Researcher: The target is the COX assembly mitochondrial protein from ants (Formicidae): MKRFVLVYIFTVISGDPNDRSLRKVEKDVLIPKLMREITRAEKCANEVNDFNECCVNFGLRMIIKCRKENAQMKTCMEKWYYNDDFIKECTEQYLNERSEYRRTGIPKKGRNKRLETSL

The starting binder is an antibody Fv: VH: EVQLLESGGGLVQPGGSLRLSCAASGFTFSDYMMAWVRQAPGKGLEWVSRILSGGDDTHYADSVKGRFTISRDNSKNTLYLQMNSLRAEDTAVYYCAGSEFPFDDEGYGYFHRGLDHWGQGTLVTVSS VL: DIQMTQSPSSLSASVGDRVTITCRASQSVYNELAWYQQKPGKAPKLLIYKASNLQTGVPSRFSGSGSGTEFSLTISGLQPDDFATYYCQQDWSTPSTFGQGTKVEIK

A model of the two together, with the target as the first chain:
Amino acid sequence: MKRFVLVYIFTVISGDPNDRSLRKVEKDVLIPKLMREITRAEKCANEVNDFNECCVNFGLRMIIKCRKENAQMKTCMEKWYYNDDFIKECTEQYLNERSEYRRTGIPKKGRNKRLETSL
Amino acid sequence: EVQLLESGGGLVQPGGSLRLSCAASGFTFSDYMMAWVRQAPGKGLEWVSRILSGGDDTHYADSVKGRFTISRDNSKNTLYLQMNSLRAEDTAVYYCAGSEFPFDDEGYGYFHRGLDHWGQGTLVTVSS
Amino acid sequence: DIQMTQSPSSLSASVGDRVTITCRASQSVYNELAWYQQKPGKAPKLLIYKASNLQTGVPSRFSGSGSGTEFSLTISGLQPDDFATYYCQQDWSTPSTFGQGTKVEIK
């Protein structure tokens, strides 16, 4: 499974730098993964930090003690996933990074394995 | 068993108001984006409005903006549609529908699953 | 708003036939396209989401394909239960929009 996914993903991101079309794995996996990364790191960073700190503070009791923080994080992330402008920005960012990789053969620094890691 | 039950439909004159309710059971209502979809007699489906799971983010079709207000009460598992300044063109069966926003630890390919829960609909007739 | 145009508006077919319904978007909706089945007097039922993913409990004779602006719903080996009206829906851009519907009738 993972070896096949890695080979398929690499094959998908190779090709004509000027092609702007998207394959199913790009639409279903790669762009959503990019959106999740940006949402967690930037758009909802405070809500993610608040939930993570709550989880650390309460351990196993977090299921009860951190319900508010969990709900705030989920609501924030959902808002960005339904934001038309954000979806367009992430799609364009993905296409631009793919085009640069196809043109230069140089992957984006620090991100070569992001498609293999859980989000 | 998943269930969505609309109520509040009926006959109303143009310019009047109605409030539709949709009672949800058998699923975690607060994890769902909810929507109203209407269907005029003999016509196709028309998206009316949606509200995200937290209740604060809403959108409306242009045909209803400023006249309709979508809301939800997650403590009561209920979706609402307040319809004001009703017109003959608003005559339709109104469906309550929902779409799960799946969170997955892996984050792959899991948003926008279509409207997978539907109620039976409630008829709104706007006529003199 | 993104306009969704279905073709044909209606068709007649026999049990066992292969039927194809098309849906065209006025601008790209990528793969954010769903298909619904509706029988008279009943609520719609989700068949396909994200253009090609079969909803749980839907028979495998239903399949979806396409991306961007052109999409198809195919029923391979039409059954009596499949005579209904079918709608596509884009969910890429708000407001979400439906096609006008395609009625599949018994020949």

Where does it sit?

Modeller: On a mostly helical surface, with target M35, M77, Y81 and Y82 among many charged residues. Numbering runs sequentially along each chain, not by an antibody scheme. Every structure and verdict here is a computed prediction, not a laboratory measurement.

Researcher: VH G54 grazes target T75 and E78, VH F103 rests on M77, and VL Y30 on L22 and T91. What about VH G54→D/VH F103→Y/VL Y30→F?

Modeller: The variant is a poorer predicted binder, with no reliable pose. Aspartate might repel target E78, but the three effects can't be separated.

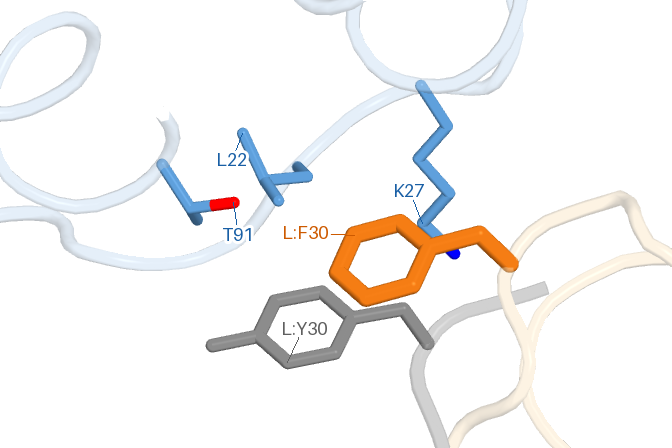
VL Y30→F near target L22, K27 and T91, with the old side chain gray, the new orange and the target blue. Only one of the repeated predictions is pictured each time, with dashes for its possible hydrogen bonds; some don't hold up in repeat predictions, and the text doesn't count them.

Researcher: VH S53 hydrogen-bonds to target E78 through backbone and side chain, while VH E106 has no steady partner. And VH S53→L/E106→D?

Modeller: The modelled interface deteriorates and its placement becomes uncertain. Leucine has no hydroxyl to offer the carboxylate, a plausible cost.

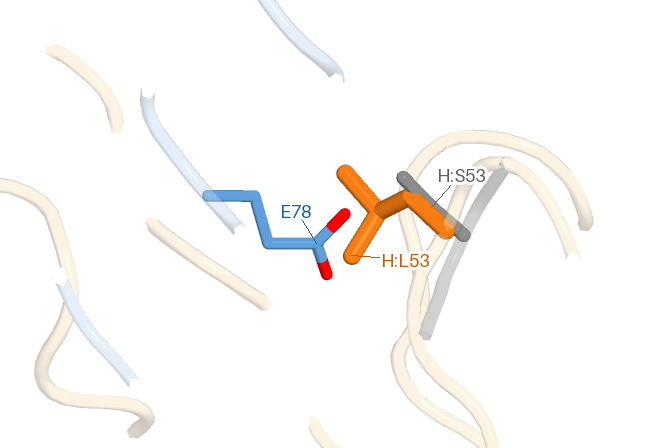
VH S53→L by target E78, overlaid on the earlier pose.

Researcher: VH L52 lies against target E78, K79 and Y82. How does VH L52→I/G54→E fare?

Modeller: It is inferior by the score, without a dependable pose. Isoleucine's earlier branch may fit badly, or glutamate may repel target E78.

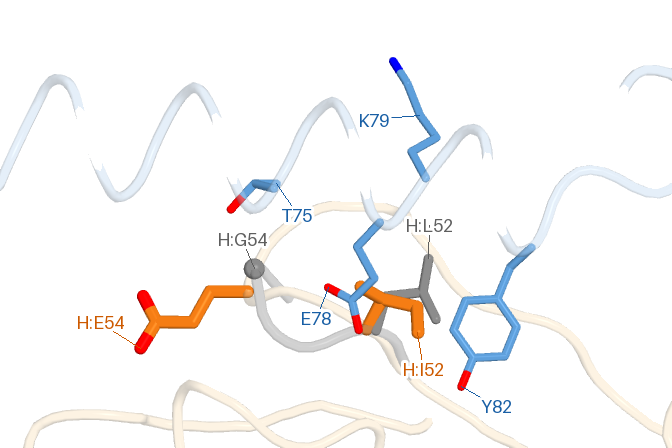
VH L52→I/G54→E overlaid on the earlier pose, with target T75, E78, K79 and Y82.

Researcher: Take VL T94→I, where threonine's backbone hydrogen-bonds to target D84.

Modeller: That alone is predicted to weaken binding, and no clear pose emerges. Isoleucine keeps the backbone, so perhaps the trouble is a hydrophobic group beside an acid.

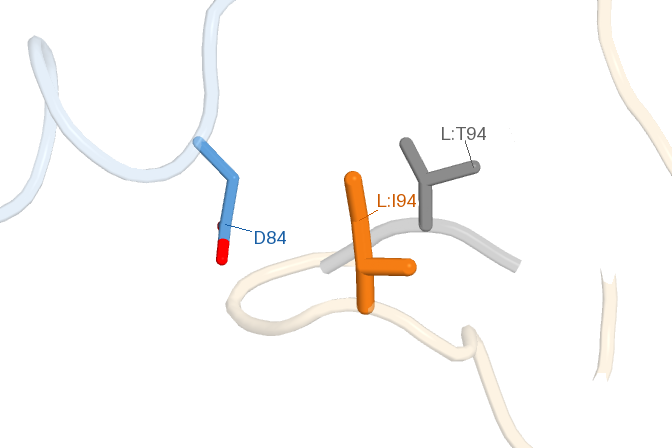
VL T94→I beside target D84.

Researcher: What of VH G54→S/F103→S, at the positions by target T75 and M77?

Modeller: The modelled interface improves, making this the running best. VH S54 settles against target T75, VH S103 only brushes N70 and K74, and VH F101 picks up M77. Serine may fill a small gap at VH 54, though neither mutation is isolated.

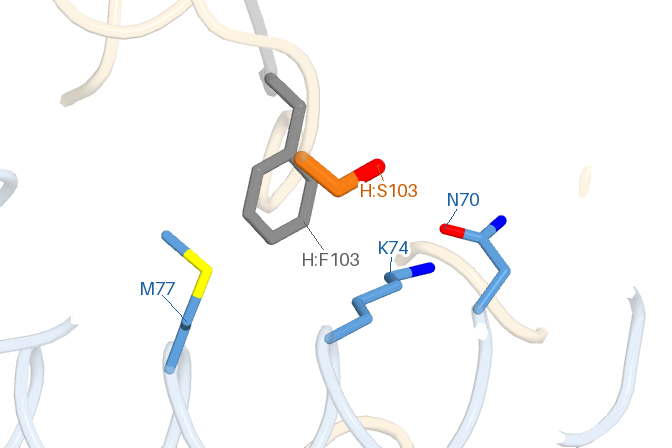
VH F103→S with target N70, K74 and M77.

Researcher: VH D105 has a salt bridge to target R40 and a backbone hydrogen bond to R36. What does VH D105→P do?

Modeller: It is predicted to strengthen binding and is kept. Proline meets target M73 instead, and VH Y108 leaves target K33. Stiffening the long CDR-H3 loop may outweigh the lost polar bonds.

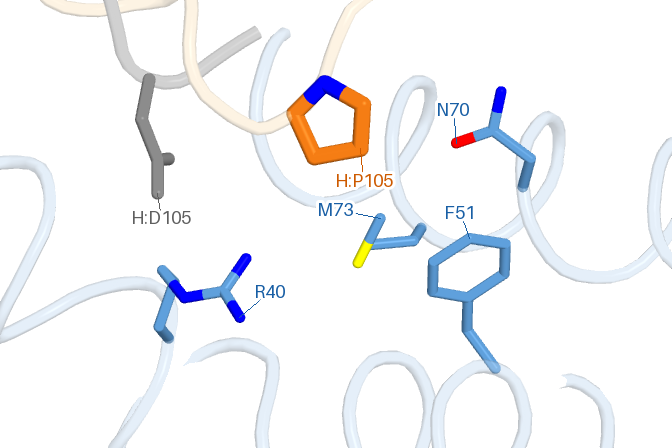
VH D105→P with target R40, F51, N70 and M73, the old binder overlaid on the new pose.

Researcher: Target K74 makes a hydrogen bond to VH S30's backbone and a salt bridge to VH D31. How about VH S30→G/D31→E?

Modeller: It is a poorer predicted binder than the running best. Glycine has no steady contact, and glutamate hardly reaches the lysine. The charge is unchanged, so side-chain length or loop shape probably matters.

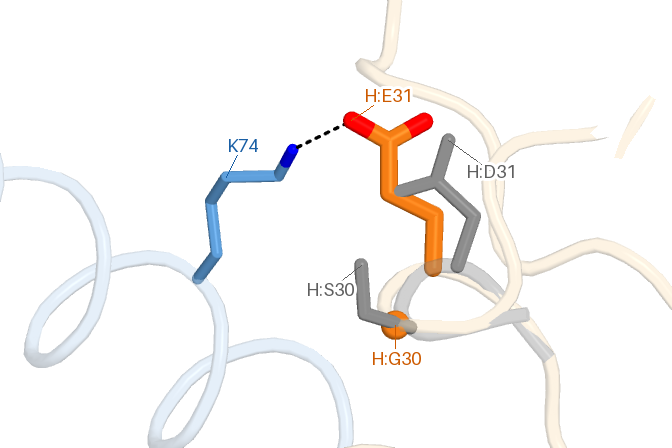
VH S30→G/D31→E near target K74.

Researcher: VH S53 still bonds to target E78, VH S103 skims N70 and K74, and VL Y30 leans on T91. And VH S53→N/VH S103→T/VL Y30→E?

Modeller: The modelled interface deteriorates sharply, leaving no trustworthy pose. One possible cause is trading an aromatic ring for an acid near target E92.

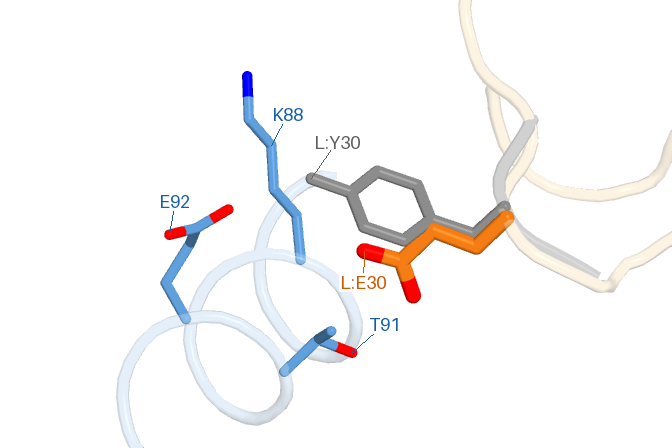
VL Y30→E overlaid on the earlier pose, with target K88, T91 and E92.

Researcher: VH Y108 now contacts target M77, and VL N53 hydrogen-bonds to K24 and D28. What follows from VH Y108→F/VL N53→S?

Modeller: Predicted binding weakens. Phenylalanine finds no stable contact, and serine scarcely meets either partner. Tyrosine's hydroxyl may help position its ring, and serine is probably too short.

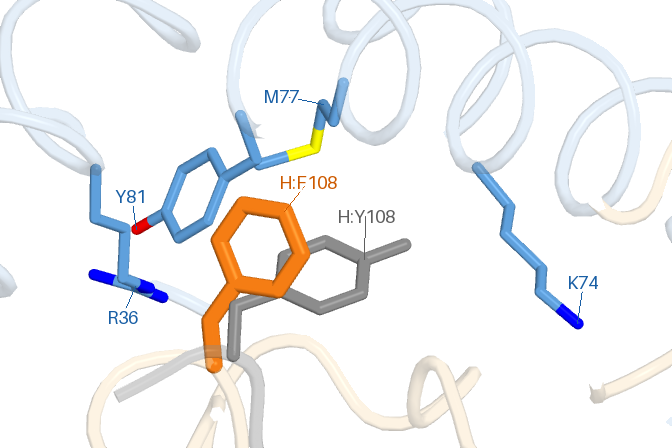
VH Y108→F with target R36, K74, M77 and Y81.

Researcher: Consider VH R50→F/VL S93→R. The old residues lightly touch target Y82 and D84, respectively.

Modeller: This variant is far inferior by the score and cannot be placed with confidence. Such slight contacts don't explain the drop.

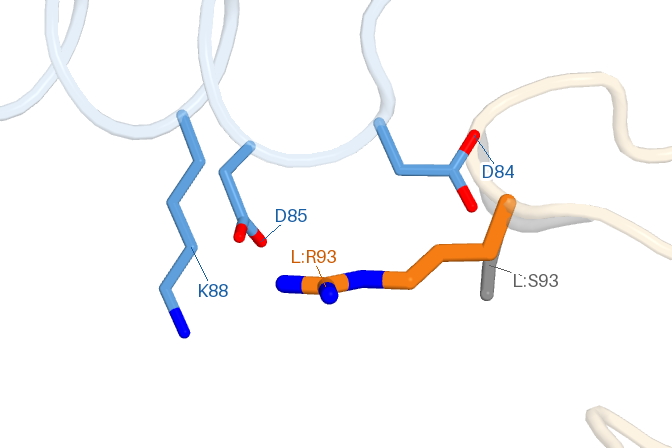
VL S93→R overlaid on the earlier pose, with target D84, D85 and K88.

Researcher: VH L52 sits on target E78 and Y82, and VH D57 grazes K79. What about VH L52→R/D57→N?

Modeller: It is a much poorer predicted binder, with an unresolved pose. Both mutations make the loop more positive near target K79, which may be unfavorable.

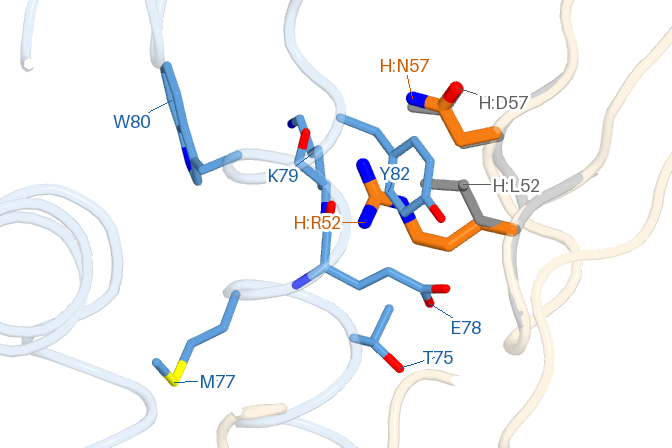
VH L52→R/D57→N overlaid on the earlier pose, with target T75, E78, K79 and Y82.

Researcher: VH S103 skims target N70 and K74, VH E106 brushes R36, and VH Y108 touches M77. And VH S103→F/E106→Y/Y108→W?

Modeller: The variant is superior by the score and becomes the running best. VH W108 nestles among target M35, R36, M77 and Y81, hydrogen-bonding to P32's backbone and, through its own backbone, to R36. The restored VH F103 covers target M73, K74 and M77, while VH Y106 makes only light contact. Nearby, VH P105's backbone gains a bond to target R40, though VH F111 leaves Y82. Larger rings likely cover the methionine-rich patch better, but the credit is shared.

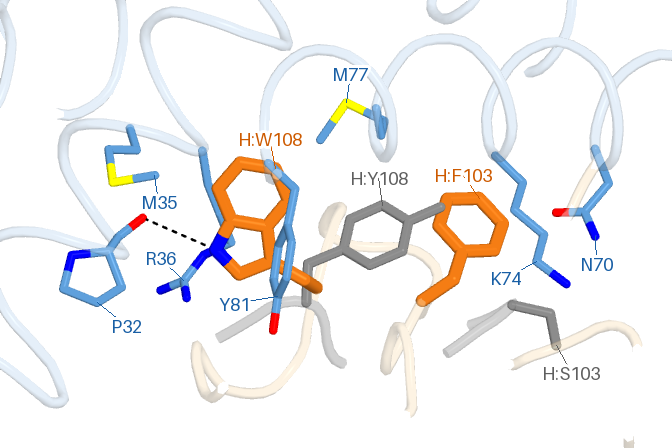
VH S103→F/Y108→W with target P32, M35, R36, M77 and Y81.

Researcher: VH M33 rests on target Y82, VL N53 bonds to K24 and D28, and VL S93 now bonds to K88. How does VH M33→Y/VL N53→Q/VL S93→N do?

Modeller: It is predicted to weaken binding greatly. The tyrosine and asparagine keep those contacts, but glutamine loses both hydrogen bonds, and VH R113 loses a salt bridge to target D84. With the earlier serine, this suggests asparagine's length suits VL 53.

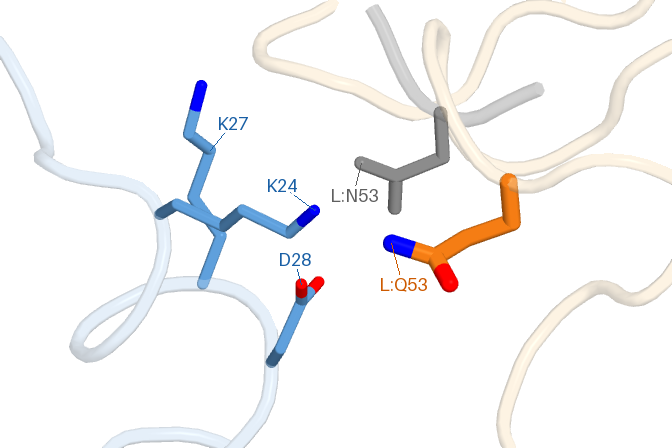
VL N53→Q with target K24, K27 and D28.

Researcher: VH S54 contacts target T75, VH P102 contacts Y81, and VL W92 lies on K88 and T91. What about VH S54→L/VH P102→M/VL W92→Y?

Modeller: The modelled interface deteriorates badly, and no convincing pose remains. Crowding at VH 54, a looser loop or a smaller ring could each contribute.

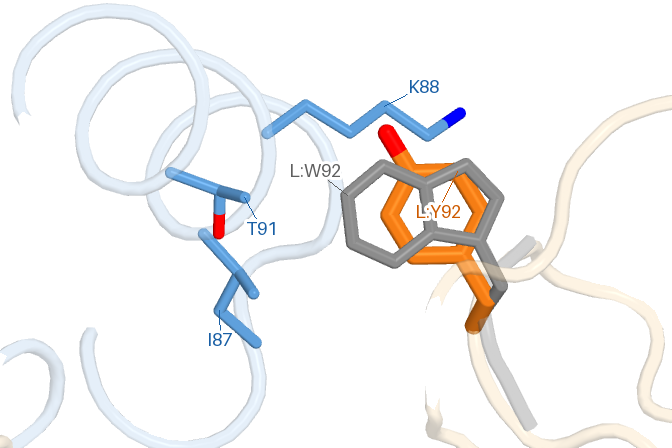
VL W92→Y overlaid on the earlier pose, with target I87, K88 and T91.

Researcher: VH P105's backbone bonds to target R40, and VH G107 lightly touches R40 and M77. And VH P105→R/G107→R?

Modeller: That is far inferior by the score. Both arginines merely graze target R36, and VH W108 loses its backbone bond to that residue. Repulsion from the target's arginines is a likely factor, as is altered loop shape.

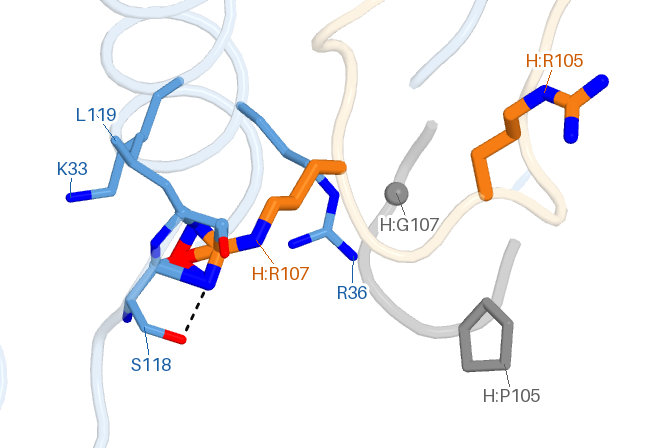
VH P105→R/G107→R with target K33 and R36, the old binder overlaid on the new pose.

Researcher: With VH R50 brushing target Y82 and VL S93 bonded to K88, what does VH R50→I/VL S93→Y give?

Modeller: A much poorer predicted binder, with no settled pose. VL 93 may lack room, or VH R50 may support the antibody's own loops, but these two positions have only changed alongside others.

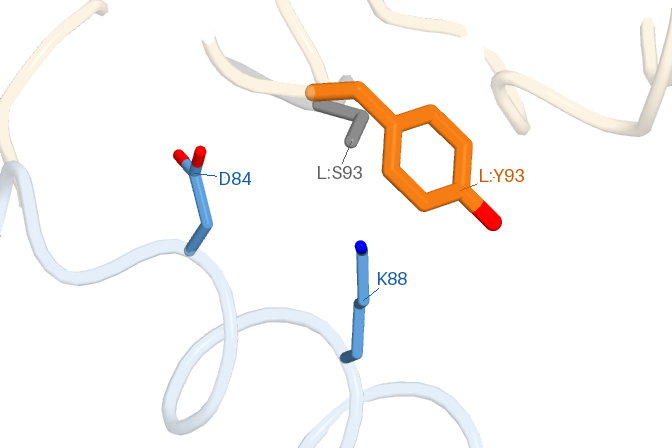
VL S93→Y overlaid on the earlier pose, with target D84 and K88.

Researcher: VH E100 skims target Y81 and Y82, and VL S52 hydrogen-bonds to K27. How about VH E100→L/VL S52→D?

Modeller: The modelled interface improves, and both are kept. VL D52 forms salt bridges with target K24 and K27, despite the like charge of nearby D28. VH L100 only grazes target Y81, and VH F103 comes off M77. The charge pairing is a plausible reason, though leucine may contribute.

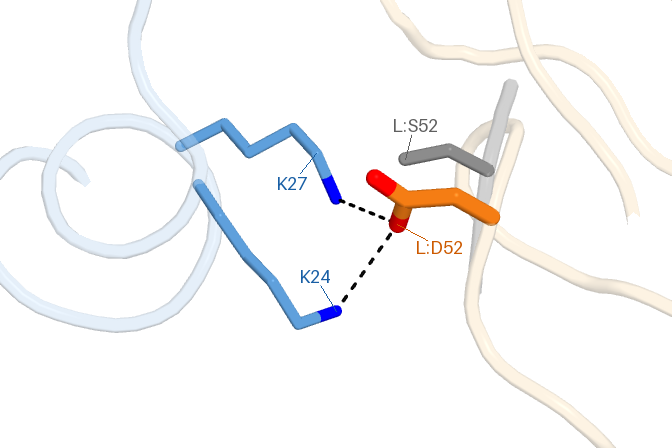
VL S52→D with target K24 and K27.

Researcher: Which design is best overall?

Modeller: That last one, a far better predicted binder than the start, with a confident interface. It carries VH G54→S/E100→L/D105→P/E106→Y/Y108→W and VL S52→D: VH: EVQLLESGGGLVQPGGSLRLSCAASGFTFSDYMMAWVRQAPGKGLEWVSRILSSGDDTHYADSVKGRFTISRDNSKNTLYLQMNSLRAEDTAVYYCAGSLFPFDPYGWGYFHRGLDHWGQGTLVTVSS VL: DIQMTQSPSSLSASVGDRVTITCRASQSVYNELAWYQQKPGKAPKLLIYKADNLQTGVPSRFSGSGSGTEFSLTISGLQPDDFATYYCQQDWSTPSTFGQGTKVEIK

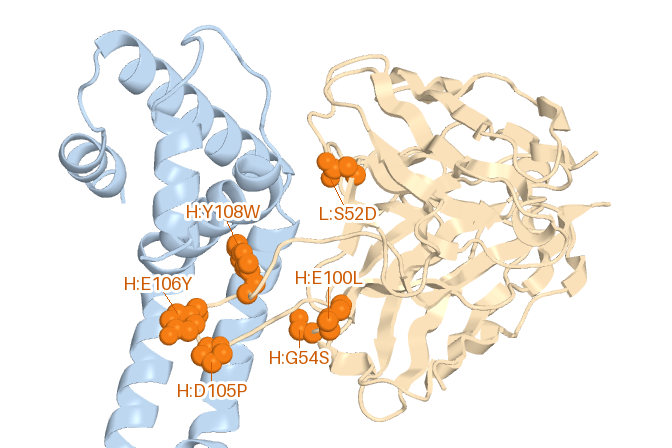
The final complex, with the target pale blue, the binder pale orange and changed side chains as orange spheres.

Researcher: So what does this target want?

Modeller: The predictions favor aromatic rings at VH 101, 103, 108 and 111 over target P32, M35, M73, M77 and Y81, with proline at VH 105. VH M33 and L52 supply hydrophobic contact with target Y82, while the rings of VL Y30 and W92 cover the helix from I87 to L95.

Around that core, they favor short polar side chains: VH D31 for target K74, VH S53 for E78, VH S54 for T75, VL D52 for K24 and K27, VL N53 for K24 and D28, and VL T94 for D84.

They disfavor arginines near target R36 and R40, acids or bulk at VH 54, and resizing the residues that make those polar bonds. Most of this rests on grouped mutations; only VH D105→P and VL T94→I stand alone.